The target is a DUF3251 domain-containing protein from Flavobacteriaceae, possibly just one domain of it. The site is an exposed β-strand, together with neighboring strands and loops.

Target sequence: MNKLIIITLLTLLISSCTDINQTENKIAEIENLRAENDSLKKIVSEIKNKYVFDSLTVRDIPSYKNSYELNSNIAGEIVFVGYNKDKQNTSIIMIDSISYNPKKLYNPDTLKLKNGGFHYVKKMDAERVYWKMEIQTEHQYGKKFEGILTNAAQVKIN

Starting minibinder, 65 residues: MSRYEERVFELRFDKADRTEDEIVEIAFKELDRRFPVKGDRDPYISSILVKDDGRVRATRRRYDD

Predicted starting complex, target first:
Amino acid sequence: MNKLIIITLLTLLISSCTDINQTENKIAEIENLRAENDSLKKIVSEIKNKYVFDSLTVRDIPSYKNSYELNSNIAGEIVFVGYNKDKQNTSIIMIDSISYNPKKLYNPDTLKLKNGGFHYVKKMDAERVYWKMEIQTEHQYGKKFEGILTNAAQVKIN
Amino acid sequence: MSRYEERVFELRFDKADRTEDEIVEIAFKELDRRFPVKGDRDPYISSILVKDDGRVRATRRRYDD
């Protein structure tokens, strides 16, 4: 009786030691996976605070002259333009006005993307003309850009 | 000789305190103060971009004839 009890207790002790080691290995593996998950979440969170574009182009914005005198200067501006080629979360909407709570666009006219740009026409039918558009762009993994652009132009009076 | 002068500046507003129209009006007034339009002789183009976070970019191009 005593020998059988001792052997049974030793067997239980051996089994418990083996289970404890396997448990410690699994706990360490889980901790490593959690640390990796936390690191990846941080990277995703940082990307969510940035504007993300899958495509980039360049525009040259030179001065407005058609001709230049010899030895004169030409000036211009190079602009990098980010855009999302394969996503449909980009819109530019011509509007007369906007109100909030709730958000409402008045007389909206959605512009179509053509040749990498959104084109509009505005008639200069007054000394000073204003036109307004809502601009939105978003990438699945990045920050949404939203804004209202209000332009004004004044014609030259002879 | 057609040339232009361009000026850019940024403002920041708390959008809880002001409507879009109020922000745009203040921005145009600040454009007029910093980069006035001289009479009716020089054409200009101005742009006010109001972002959702309350940042505002104001731009004015003034053209010489």

The binder's second strand pairs through backbone hydrogen bonds with target Glu146 to Gln154, while its helix lies against target Tyr130, Ile148, Thr150 and Ala152. Every structure and effect here comes from computation, with no experimental test. We compare each variant with the baseline, the best design so far.

## Variant 1

We begin with S2Y, at a binder loop serine with no lasting target contact. Predicted affinity is unchanged. The tyrosine only grazes target Lys65 and Lys156, probably too lightly to matter.

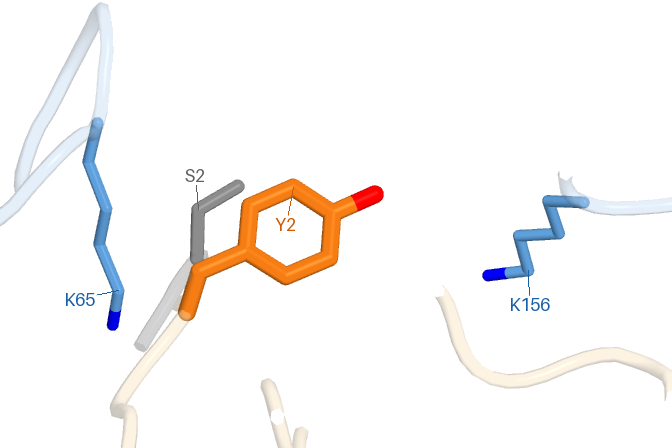
S2Y near target Lys65 and Lys156, with the old side chain gray, the new one orange and target residues blue. Throughout, dashed lines are the polar contacts of just the one model drawn; the text follows the consensus of the predictions, so the two can differ.

## Variant 2

L49I alters a leucine in the pairing strand that rests against target Phe145, Gly147 and Leu149. Predicted affinity falls. Isoleucine keeps those neighbors and adds target Ile148, so the contacts don't explain the loss; branching nearer the backbone may fit less comfortably.

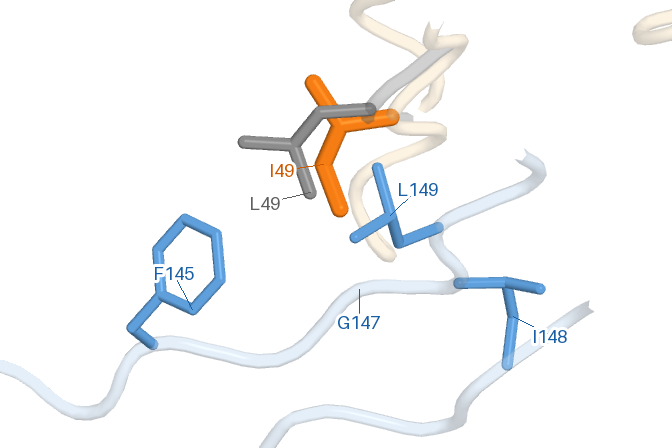
L49I with target Phe145, Gly147, Ile148 and Leu149.

## Variant 3

In M1Q+S46M+S47I, the old methionine touches target Lys65, binder Ser46 pairs with target Ala152, and binder Ser47 hydrogen-bonds to target Asn151. Predicted affinity falls sharply. No reliable bound arrangement emerges. Two bulky hydrophobic groups may disrupt the strand, but we cannot single out one substitution.

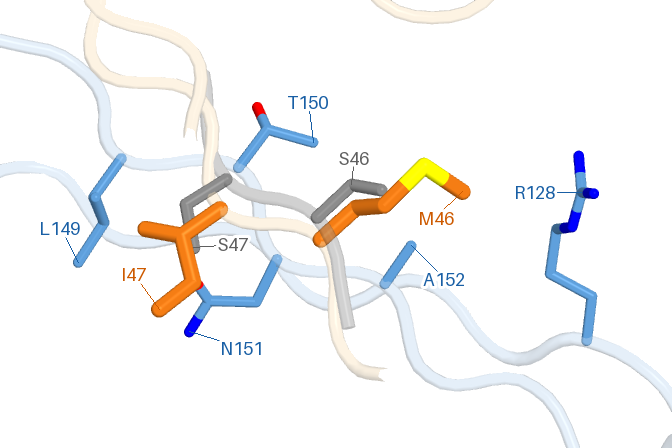
S46M+S47I with target Arg128 and Leu149 through Ala152.

## Variant 4

D40G+R41I replaces loop residues that brush target Gln154 and Lys156, respectively. We see little change in predicted affinity. Both newcomers skim target Ile157, and binder Val37 meets target Gln154, apparently an even trade.

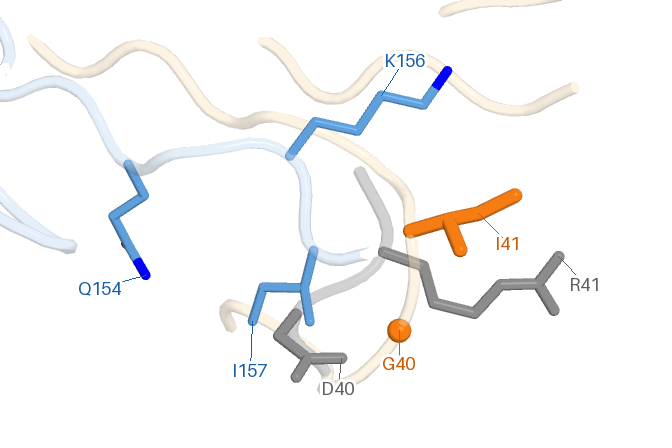
D40G+R41I near target Gln154, Lys156 and Ile157.

## Variant 5

Next is D40Q+Y44E+I48H. Binder Asp40 grazes target Gln154, binder Tyr44 lies against that glutamine and hydrogen-bonds to target Arg128, and binder Ile48 pairs with target Thr150.

Predicted affinity falls, even though the glutamate forms a salt bridge with target Arg128. The strand stays paired, but binder Ser47 loses its hydrogen bond to target Asn151. Giving up two large, mostly nonpolar side chains may outweigh the charge pair.

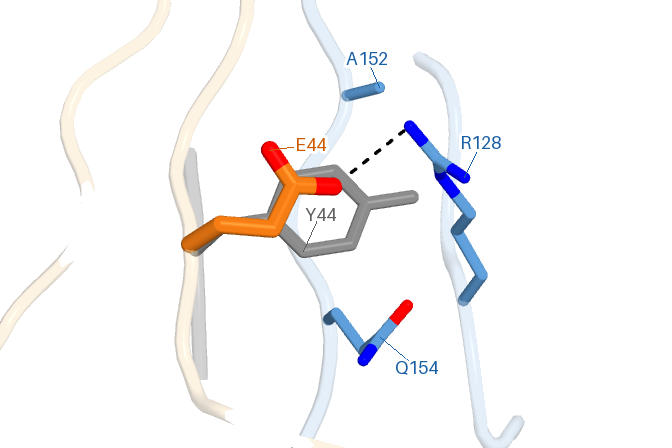
Y44E with target Arg128, Ala152 and Gln154.

## Variant 6

S2Q+I48L changes the binder's free loop serine and the isoleucine paired with target Thr150. The result is a fall in predicted affinity. Leucine keeps the backbone bond, and glutamine just reaches target Tyr64. Isoleucine's greater preference for strands could matter, though this pair doesn't isolate it.

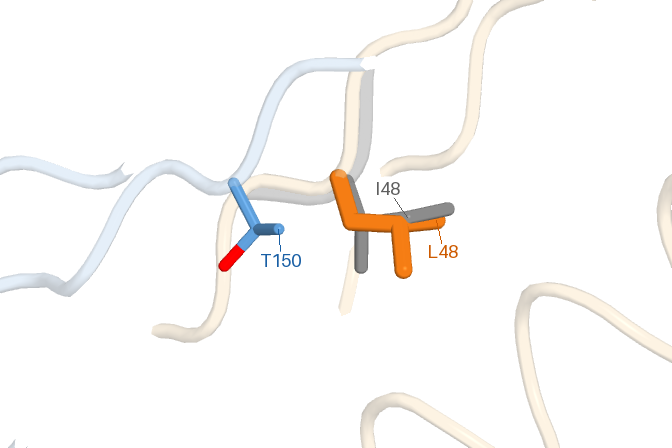
I48L beside target Thr150.

## Variant 7

With R3E+P43A, we replace an arginine that grazes target Lys65 and a proline resting against target Lys156. Predicted affinity rises, and this becomes the baseline.

The glutamate touches target Ser63 and forms a salt bridge with target Lys65, plausibly turning repulsion into attraction. The alanine makes little contact, but binder Gly39 gains a backbone hydrogen bond to target Lys156, and binder Ile45 reaches target Ala153. Either substitution could contribute.

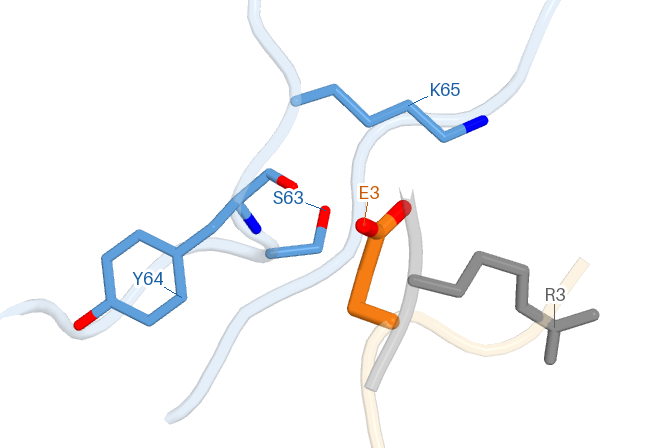
R3E with target Ser63, Tyr64 and Lys65.

## Variant 8

K51R swaps a lysine lying against target Phe145. Predicted affinity holds steady. Arginine keeps that contact and hydrogen-bonds to target Tyr51, a bond that perhaps does little more than replace one to water.

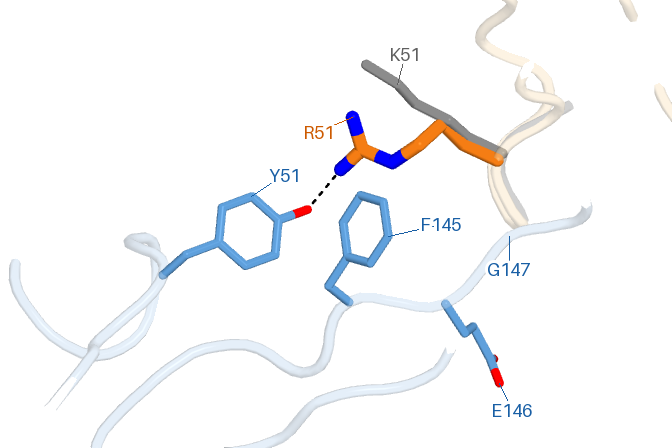
K51R with target Tyr51, Phe145, Glu146 and Gly147.

## Variant 9

A43P+V50T restores proline where alanine brushes target Gln154, and replaces the valine paired with target Ile148. Predicted affinity barely moves. Threonine adds a hydrogen bond to that residue's backbone, while the loop trades contacts. Tolerance of the proline hints that R3E drove the earlier gain, although V50T clouds the comparison.

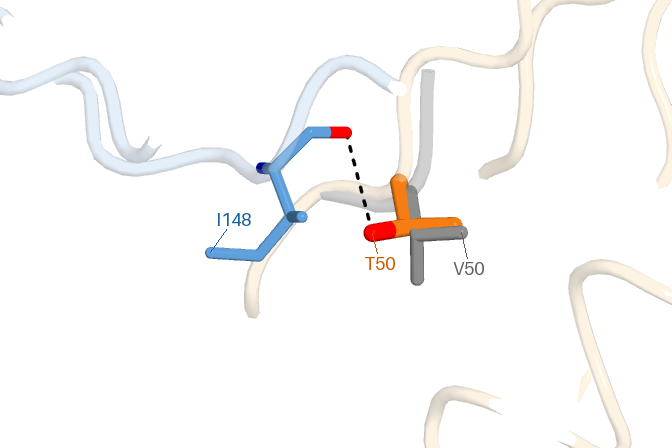
V50T beside target Ile148.

## Variant 10

Now consider D42T+Y44R+R60H. Binder Asp42 skims target Gln154 and Val155, binder Tyr44 pairs with target Gln154, and binder Arg60 sits near target Arg128.

Predicted affinity falls steeply. The new arginine hydrogen-bonds to target Gln154 but brings its positive charge close to target Arg128, a likely penalty. The threonine and histidine make no lasting target contact and may share responsibility.

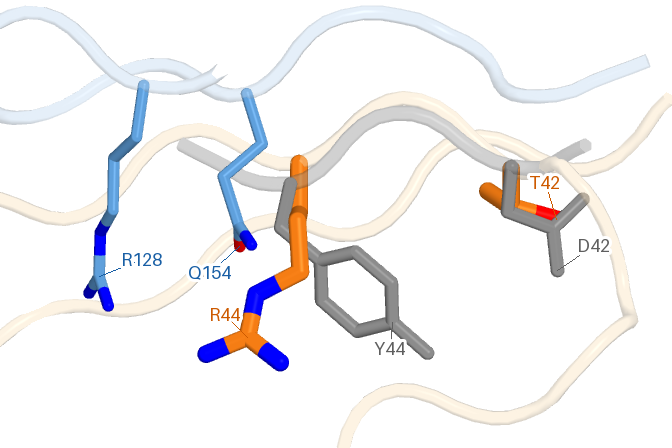
D42T+Y44R near target Arg128 and Gln154.

## Variant 11

S46H+I48L+D52S alters binder residues paired with target Ala152, Thr150 and Glu146, respectively. There is a large fall in predicted affinity.

All three backbone pairings survive, histidine hydrogen-bonds to target Arg128, and serine removes a like charge beside target Glu146. However, binder Glu3 loses its salt bridge, and binder Gly39 its hydrogen bond. The histidine's bulk or the leucine may shift the fit.

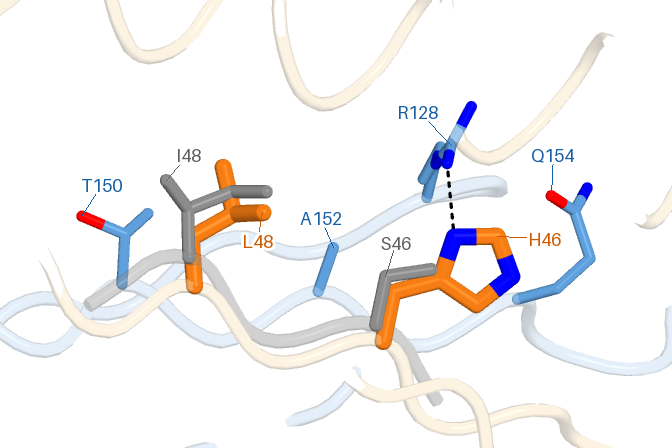
S46H+I48L with target Arg128, Thr150, Ala152 and Gln154.

## Variant 12

Y63F removes the hydroxyl from a tyrosine with no persistent target contact. Predicted affinity stays level. The ring meets target Tyr64, and one salt bridge elsewhere replaces another, so gains and losses seem to cancel.

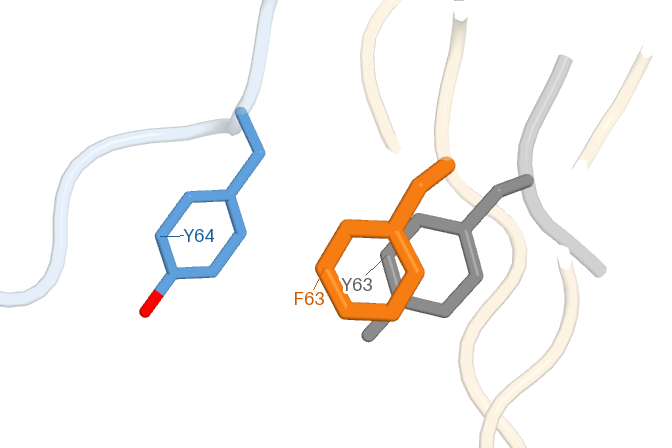
Y63F beside target Tyr64.

## Variant 13

In I45L+S46D, the old isoleucine touches target Ala153 and the serine pairs with target Ala152. Predicted affinity is essentially the same. Leucine also reaches target Trp131, and aspartate keeps the pairing; lost loop contacts may offset the added packing.

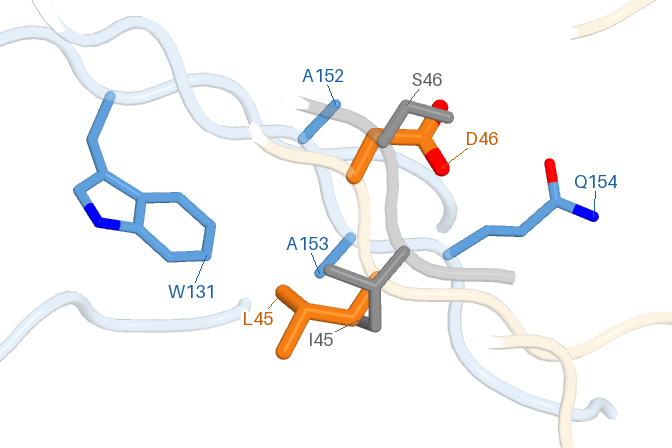
I45L+S46D with target Trp131, Ala152, Ala153 and Gln154.

## Variant 14

E20H+Y44W+I45L changes a helix glutamate against target Ile98 and Ile148, the tyrosine paired with target Gln154, and the isoleucine touching target Ala153. Predicted affinity rises, and we carry all three forward.

Tryptophan spreads across target Arg128, Ala152, Ala153 and Gln154. Leucine adds target Trp131, histidine keeps both target isoleucines, and the backbone of binder Arg41 pairs with target Ile157. The broad indole ring is an appealing explanation, but its effect is not isolated.

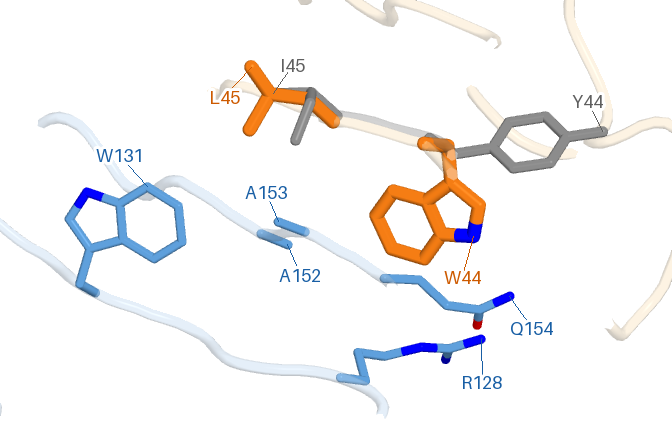
Y44W+I45L with target Arg128, Trp131, Ala152, Ala153 and Gln154.

## Variant 15

L45Y enlarges the leucine lying against target Trp131 and Ala153. Predicted affinity shows no real change. Tyrosine keeps the tryptophan contact and trades the alanine for a hydrogen bond to target Asn151, suggesting room for either side chain.

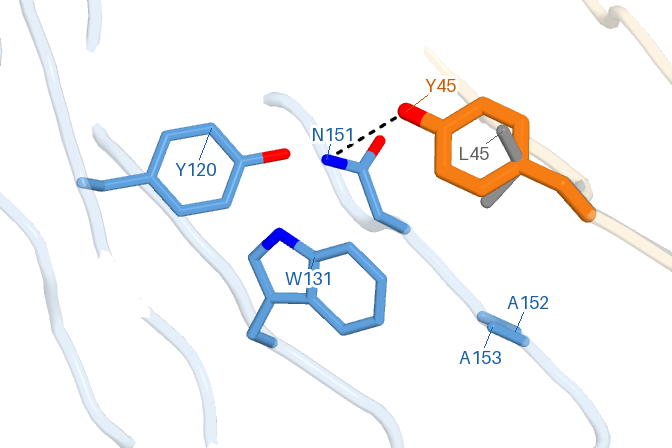
L45Y with target Tyr120, Trp131, Asn151, Ala152 and Ala153.

## Variant 16

S46N replaces the serine paired with target Ala152. Predicted affinity rises, giving us a new baseline. Asparagine makes the same backbone bond, while binder His20 gains a hydrogen bond to target Lys132 and binder Phe28 leaves target Thr150. The benefit belongs to this substitution, but may act indirectly, through how the helix sits.

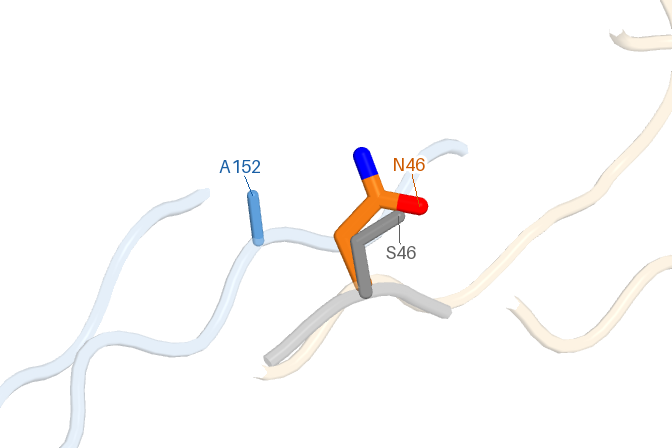
S46N beside target Ala152.

## Variant 17

V50T+K51M+D52P changes three consecutive binder residues that meet target Ile148, Phe145 and Glu146, respectively. Predicted affinity remains about the same. Threonine and methionine preserve their contacts. Proline, lacking an amide hydrogen, loses the backbone bond to target Glu146 but also removes a like charge, which may compensate.

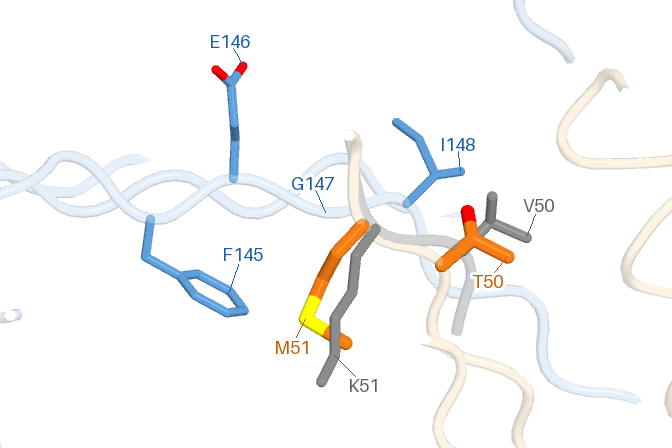
V50T+K51M with target Phe145 through Ile148.

## The resulting design

The best design is variant 16, carrying R3E+E20H+P43A+Y44W+I45L+S46N. Its predicted affinity is far above that of the start, and its interface is modelled with confidence.

Final sequence: MSEYEERVFELRFDKADRTHDEIVEIAFKELDRRFPVKGDRDAWLNSILVKDDGRVRATRRRYDD

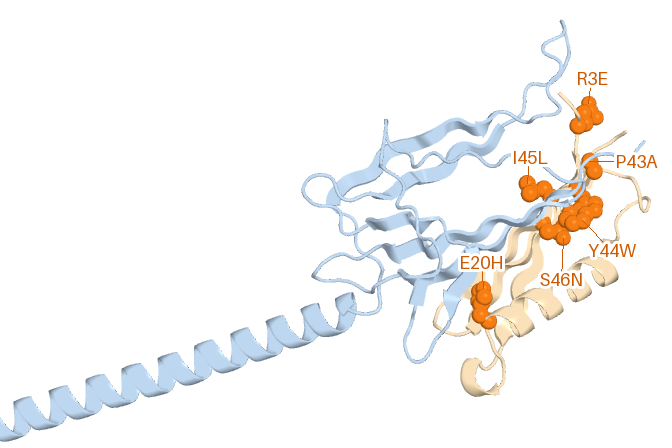
The final complex, with the target pale blue, the binder pale orange and side chains that differ from the start as orange spheres.

So what does this target want? The predictions favor a binder strand paired along target Glu146 to Gln154. On the binder, they favor a broad aromatic at position 44, leucine or tyrosine at 45 against target Trp131, and a compact polar residue at 46, especially asparagine. They support keeping Ser47 for target Asn151, Ile48 opposite target Thr150, and Leu49 against target Phe145 and Leu149.

Around that strand, the final binder's His20, Val24 and Phe28 cover the neighboring surface, and its residues 40 to 43 hold the target's C-terminal end. Glutamate at binder position 3 may help, though its salt bridge does not persist in the final model.

The predictions argue against isoleucine at binder position 49. More tentatively, since these came in combinations, they discourage charge at 44, bulk at 46 and 47, and replacing the isoleucine at 48. An extra hydrogen bond or salt bridge is often not enough to raise predicted affinity.